The binder covers a mixed patch on an FCP1 homology domain-containing protein from Candidatus Campbellbacteria: a helix bearing exposed phenylalanines, bordered by acidic loops. The binder is an antibody Fv, and its VH and VL chains are each numbered sequentially. All structures and changes in binding described here come from computation, and none has been checked by measurement.

Target sequence: MNTKLLLSIREQIEKSKVKRNKYVIAFDLDETLWDFVPMDSDEEPKPIWDNIAVVNELFKDDSLAIVLYTSRRVEDFFETTSLLEKYGVKYHSLQFGKMKFDVLVDDKSVNPTA

Starting design: VH: EVQLVQSGAEVKKPGESLRISCKGSGYNVTSYYITWVRQMPGKGLEWMGRIKPKDSYTNYSPSFQGHVTISADKSISTAYLQWSSLKASDTAMYYCARLRLKKPPAFDYWGQGTLVTVSS VL: DIQMTQSPSSLSASVGDRVTITCRASQSLIFGVNWYQQKPGKAPKLLIYAASTLQSGVPSRFSGSGSGTDFTLTISSLQPEDFATYYCQQFYTPYDTTFGQGTKVEIK

Predicted complex (target, then binder):
Amino acid sequence: MNTKLLLSIREQIEKSKVKRNKYVIAFDLDETLWDFVPMDSDEEPKPIWDNIAVVNELFKDDSLAIVLYTSRRVEDFFETTSLLEKYGVKYHSLQFGKMKFDVLVDDKSVNPTA
Amino acid sequence: EVQLVQSGAEVKKPGESLRISCKGSGYNVTSYYITWVRQMPGKGLEWMGRIKPKDSYTNYSPSFQGHVTISADKSISTAYLQWSSLKASDTAMYYCARLRLKKPPAFDYWGQGTLVTVSS
Amino acid sequence: DIQMTQSPSSLSASVGDRVTITCRASQSLIFGVNWYQQKPGKAPKLLIYAASTLQSGVPSRFSGSGSGTDFTLTISSLQPEDFATYYCQQFYTPYDTTFGQGTKVEIK
């Protein structure tokens, strides 16, 4: 399990200035839960088990909502949900249409790389 | 030039075992799911399950879970459907098909079918 | 489980007729249905996917429409070679796919 990632997420929640019954954690898919594979490849992405374990650990906490938020296209829904089931990823919601960017500057972001 | 070629027709008695095959060619066979579909005489199409030959990851329809075994040999690009003990109710045409999961999903290529007849 | 109901179960029509087959799902299908043609003694053939997209090599007289729970396959001018049984198919998830019961099209 990527314990550094888990601790970073829990620290961000603990420091929240707004108390809520339910906190939302948004996870990316490509380069976060599995490696990148070009769209035209027949190959299946390789899972990043240490990060999937973090998602599944956080899913056990009833005060958290796990949202998967991806720049994948809606037409990739079936391939994407097939991978999520195959790799045993636990989540509450899957949202497509995330904007592609080269760099995100944001006060709520956490880098998933060890 | 994508092709799925199935093994020949089978005539069996109740209680016998059987394994039928589906060999793919003309594409990256081990990287696509191969599905199995049953069609009982005079009836419609029923999805049975699927397998990715590369890693043998398999999913069954609830109606067929525990009744058949789906397997693959990636070294020869072949998927299998297997019964340990056939029943007369297993008499049907069995198709394999390639599942295209990349957008949008469909069974885009089908084998010619394998007729299985189980009678005493 | 998502139930798929086709209407009619069978129909008779003449060469040149416009034929309409419907498929109703028990739940809304965001990506629609696929349509297959099966001639006697042959494997099914994919005609249409994602409700309205024509598979390569399929004649333009075949078309699909619909969204949500209601989908339609249309043959604009029935030909003798269109005598077959037609099936709709849904994908609610990659692991939950079912076919309609089929519609048999017979030539008068």

At the outset, VL and the VH CDR-H3 loop gather around the target's Phe77 and Phe78, while VH lysines pair with target glutamates. Each step mutates the parent sequence, meaning the best design so far, and is judged against it.

## Step 1: VH Y33R

VH Tyr33, in CDR-H1, only grazes the target's Glu44, Ser82 and Lys86. Compared with the parent sequence, Y33R is predicted to produce far looser binding, and it is dropped.

The variant cannot be placed on the target with confidence. Tyrosine's light contacts do not explain such a loss, although the ring may support neighbouring loops, or arginine may sit badly near target Lys86.

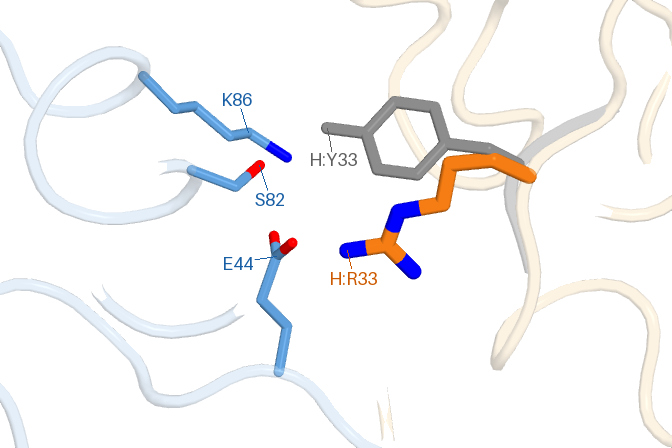
VH Y33R overlaid on the parent's pose near Glu44, Ser82 and Lys86, with the old side chain gray, the new one orange and target residues blue. Here and below, any dashes link polar atoms that lie close in one sampled model; the text goes by what most predictions agree on, which may be fewer bonds.

## Step 2: VL F31D and Y95A

VL Phe31, in CDR-L1, rests against target Val74, Phe77 and Phe78. VL Tyr95, in CDR-L3, hydrogen-bonds to Ser82 and lies against Glu85. Under the double mutation, interaction with the target is expected to be essentially unaffected, so the parent stays.

Asp31 only brushes the target, and Ala95 has no lasting contact. VL Ile30 moves onto Phe77 and may compensate, but the contacts do not fully explain why losing both rings costs so little.

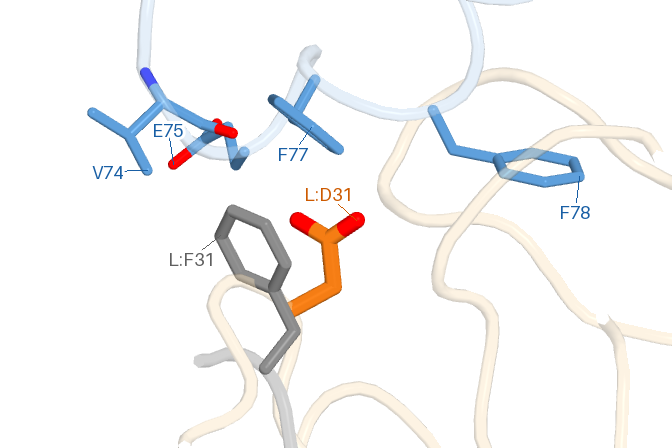
VL F31D beside target Val74, Glu75, Phe77 and Phe78.

## Step 3: VL T97I

VL Thr97, in CDR-L3, makes no consistent contact with the target. With T97I, predicted binding comes out stronger than for the parent sequence, and the mutation is carried forward.

Ile97 reaches target Phe78. Isoleucine keeps threonine's branched shape but is longer and nonpolar, so it probably helps bury the ring. Nearby contacts shift too, with VL Pro94 leaving Phe78 and VL Ile30 meeting Val74.

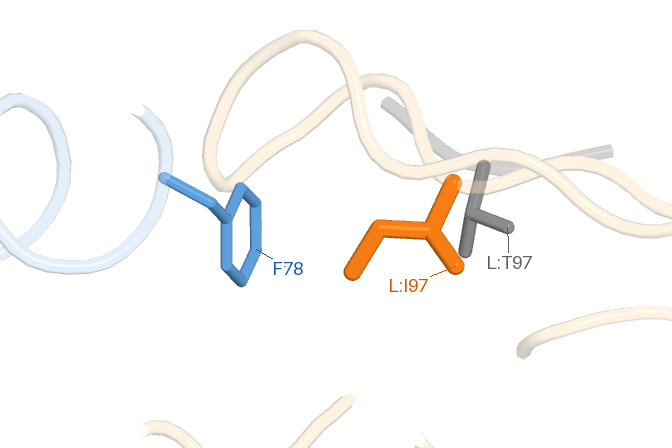
VL T97I beside target Phe78.

## Step 4: VL F31L and T93S

VL Phe31 now leans on target Phe77, and VL Thr93, in CDR-L3, skims Phe78. For F31L with T93S, the predicted affinity improves over the parent sequence, and both are kept.

Leu31 lies across Glu75, Phe77 and Phe78, while Ser93 remains peripheral. VH Arg50 also gains contact with Phe78. Flexible leucine may fit this surface better than a rigid ring, but the gain cannot be assigned to either mutation alone.

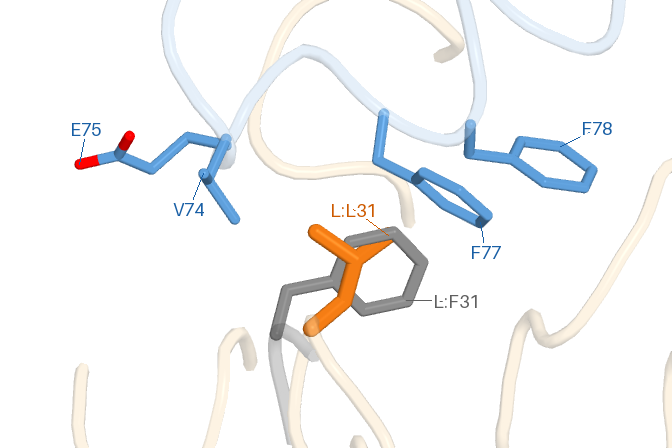
VL F31L beside target Val74, Glu75, Phe77 and Phe78.

## Step 5: VH K54E and D55Q

Both positions lie in CDR-H2. VH Lys54 has no stable partner in this parent, though it pairs with target Glu43 in the starting design. VH Asp55 forms a salt bridge with Lys86 while sitting near the like-charged Glu44. The model estimates that K54E with D55Q diminishes binding, and the pair is discarded.

Gln55 hydrogen-bonds to Lys86, and Glu54 finds no partner. Trading a salt bridge for a neutral bond may cost something, as may adding negative charge near an acidic loop.

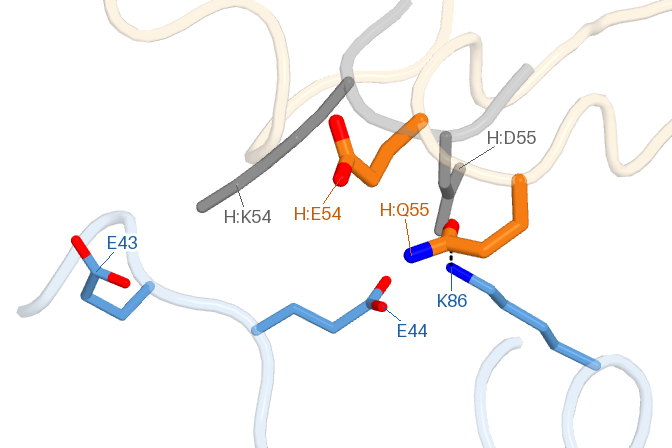
VH K54E and D55Q near target Glu43, Glu44 and Lys86.

## Step 6: VH L99V and VL L31I

VH Leu99, in CDR-H3, lightly touches target Phe78, and VL Leu31 spans Glu75, Phe77 and Phe78. Together, L99V and L31I produce looser predicted binding than the parent sequence, which is retained.

Val99 loses touch with the target, and Ile31 keeps only Glu75. Both new side chains branch close to the backbone, which may limit their reach toward the rings. Since step 2 tolerates lost packing at VL 31, that position may not be the whole explanation.

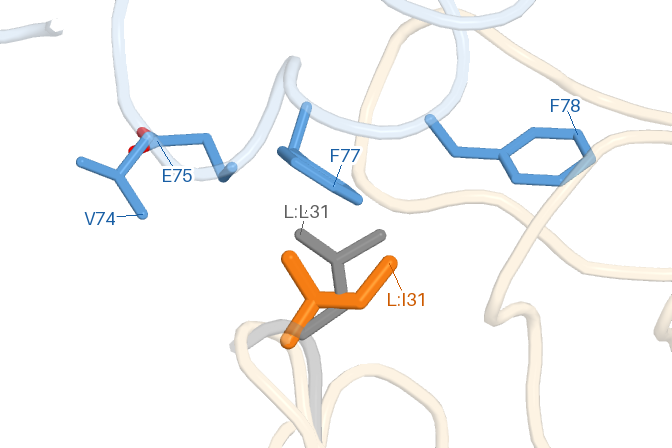
VL L31I beside target Val74, Glu75, Phe77 and Phe78.

## Step 7: VH Y57R and VL L31F

VH Tyr57, in CDR-H2, lies against target Lys86, while VL Leu31 contacts Glu75 and the phenylalanine pair. Under this variant, the modelled interaction is strongly disfavoured, and neither mutation is kept.

No reliable bound structure emerges. Earlier parents accommodate phenylalanine at VL 31, so suspicion falls on Arg57, which would bring positive charge up to Lys86. That remains an inference, because the mutations come together.

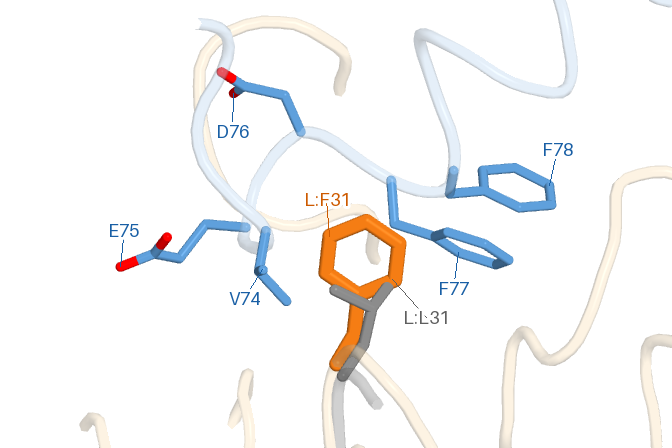
VL L31F overlaid on the parent's pose near target Val74, Glu75, Asp76, Phe77 and Phe78.

## Step 8: VL F91L

VL Phe91, in CDR-L3, sits against target Phe78. With F91L, computed binding comes out weaker than for the parent sequence, so phenylalanine stays.

Leu91 still touches Phe78, but VH Arg50 loses that ring and VL Pro94 loses Thr81. The broad aromatic side chain probably both covers Phe78 and helps position its neighbours.

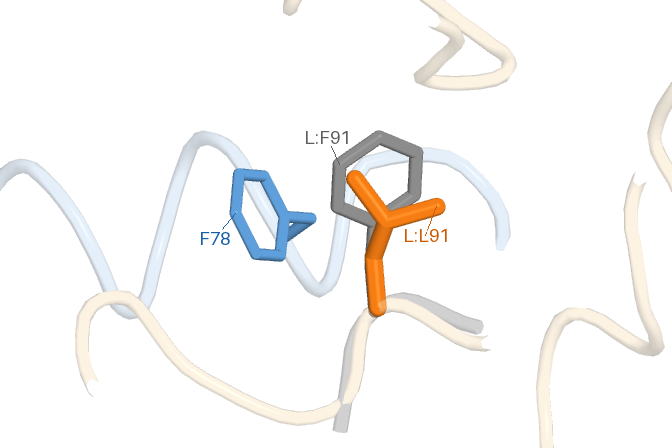
VL F91L beside target Phe78.

## Step 9: VH Y33D and L101V

VH Tyr33 grazes target Glu44 and Lys86, and VH Leu101, in CDR-H3, covers Phe78 and Glu79. For Y33D with L101V, predicted affinity is diminished versus the parent sequence, and both are set aside.

Val101 keeps the same partners, whereas Asp33 has no regular contact and neighbouring VH Tyr32 loses its hydrogen bond to Asp42. With arginine also faring poorly at VH 33, a structural role for the tyrosine is plausible, though the shorter valine may contribute.

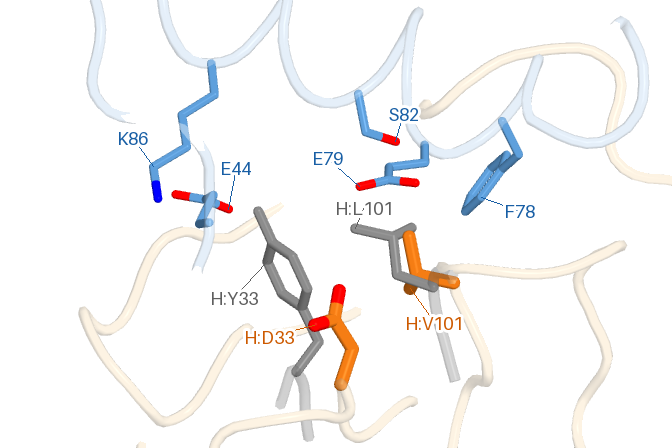
VH Y33D and L101V near target Glu44, Phe78, Glu79, Ser82 and Lys86.

## Step 10: VH R50L

VH Arg50, in CDR-H2, touches target Phe78 and hydrogen-bonds to Ser82. The model estimates that R50L sharply diminishes binding, and arginine is retained.

Leu50 holds neither contact. Arginine's length and flat, hydrogen-bonding tip probably let it serve both residues at once, so a nonpolar side chain is no automatic advantage near Phe78.

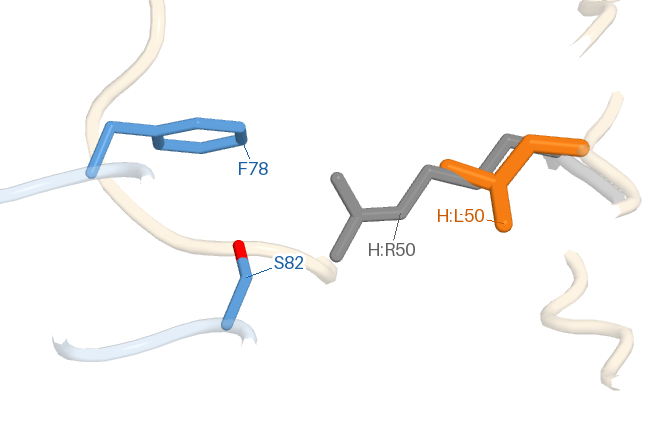
VH R50L near target Phe78 and Ser82.

## Step 11: VH Y57F and L101P

VH Tyr57 rests on target Lys86, and VH Leu101 on Phe78 and Glu79. Compared with the parent sequence, Y57F with L101P is predicted to produce looser binding and is not adopted.

Phe57 keeps Lys86 and adds Glu85, but Pro101 leaves Phe78 and scarcely meets Glu79. Proline is short and constrains the backbone, making it the likelier cause, although the missing tyrosine hydroxyl could also matter.

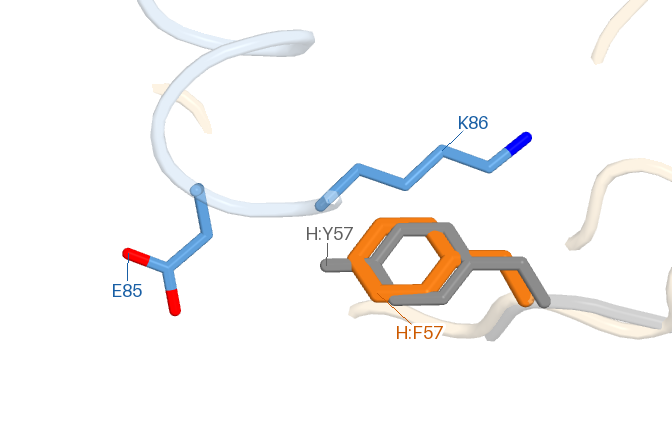
VH Y57F beside target Glu85 and Lys86.

## Step 12: VH N28A and VL F91I

VH Asn28, in CDR-H1, makes only glancing contact with target Asp42, while VL Phe91 presses on Phe78. Under N28A with F91I, interaction is expected to be heavily disfavoured, and the parent stands.

The modelling yields no trustworthy complex. Asn28 is peripheral, and leucine at VL 91 already lowers predicted affinity, so losing the aromatic ring is the more plausible cause, though it is not isolated here.

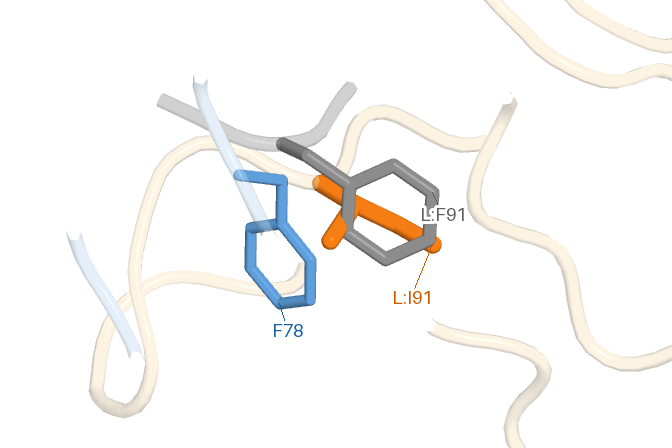
VL F91I beside target Phe78.

## Step 13: VH P53L and K103G

VH Pro53, in CDR-H2, has no sustained target contact. VH Lys103, in CDR-H3, lies against Met39, Arg73 and Glu75, with its charge close to that of Arg73. With P53L and K103G, modelled binding comes out stronger than for the parent sequence, and both are carried forward.

The Gly103 backbone hydrogen-bonds to Asp76, and VH Pro104 settles against Glu75. Glycine may relieve charge repulsion and let the loop approach more closely. Leu53 stays off the target, but could help indirectly.

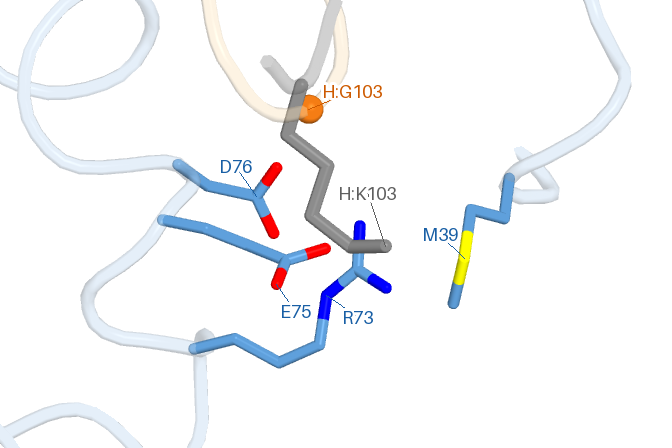
VH K103G near target Met39, Arg73, Glu75 and Asp76.

## Step 14: VL F91L

In the updated parent, VL Phe91 still contacts target Phe78. For F91L in this background, predicted affinity is again diminished, and the mutation is dropped.

Leu91 reaches Phe78, but VH Arg50 once more loses it, and VH Lys102 loses its hydrogen bonds to the backbone of Ser41 and Glu43. The repetition supports the idea that Phe91 organises its surroundings.

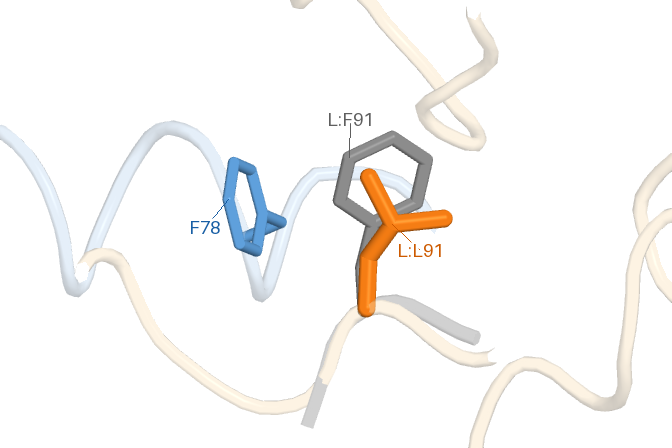
VL F91L next to target Phe78.

The best design overall comes from step 13 and is predicted to bind far better than the starting design, with a confidently modelled interface. It carries VH P53L and K103G together with VL F31L, T93S and T97I.

Final design: VH: EVQLVQSGAEVKKPGESLRISCKGSGYNVTSYYITWVRQMPGKGLEWMGRIKLKDSYTNYSPSFQGHVTISADKSISTAYLQWSSLKASDTAMYYCARLRLKGPPAFDYWGQGTLVTVSS VL: DIQMTQSPSSLSASVGDRVTITCRASQSLILGVNWYQQKPGKAPKLLIYAASTLQSGVPSRFSGSGSGTDFTLTISSLQPEDFATYYCQQFYSPYDITFGQGTKVEIK

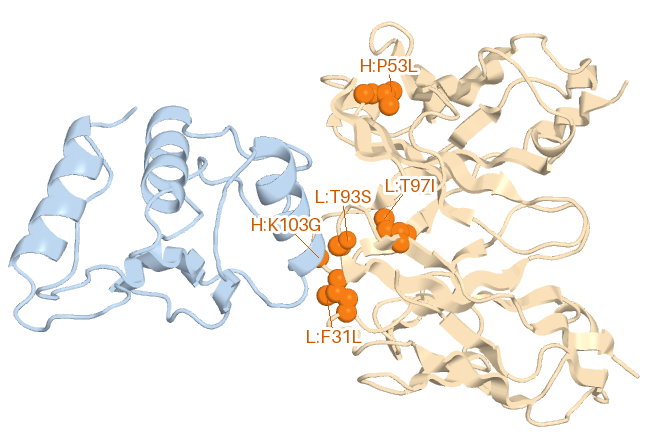
The whole final complex, with the target pale blue, the binder pale orange and side chains that differ from the start shown as orange spheres.

The predictions favour a binder that encloses target Phe78. The clearest preferences are an aromatic ring at VL 91, nonpolar isoleucine at VL 97, and arginine at VH 50, which also bonds to Ser82. Leucines at VL 31 and VH 101 complete the cover, though the evidence for them comes from paired mutations.

Around that centre, the favoured design matches local charge: VH Lys52 and Lys54 meet target Glu44 and Glu43, VH Asp55 and Tyr57 meet Lys86, and glycine at VH 103 offers its backbone to Asp76. The predictions argue against aliphatic replacements at VL 91, leucine at VH 50 and charged replacements for VH Tyr33. More tentatively, they discourage proline at VH 101 and positive side chains facing target Arg73 or Lys86.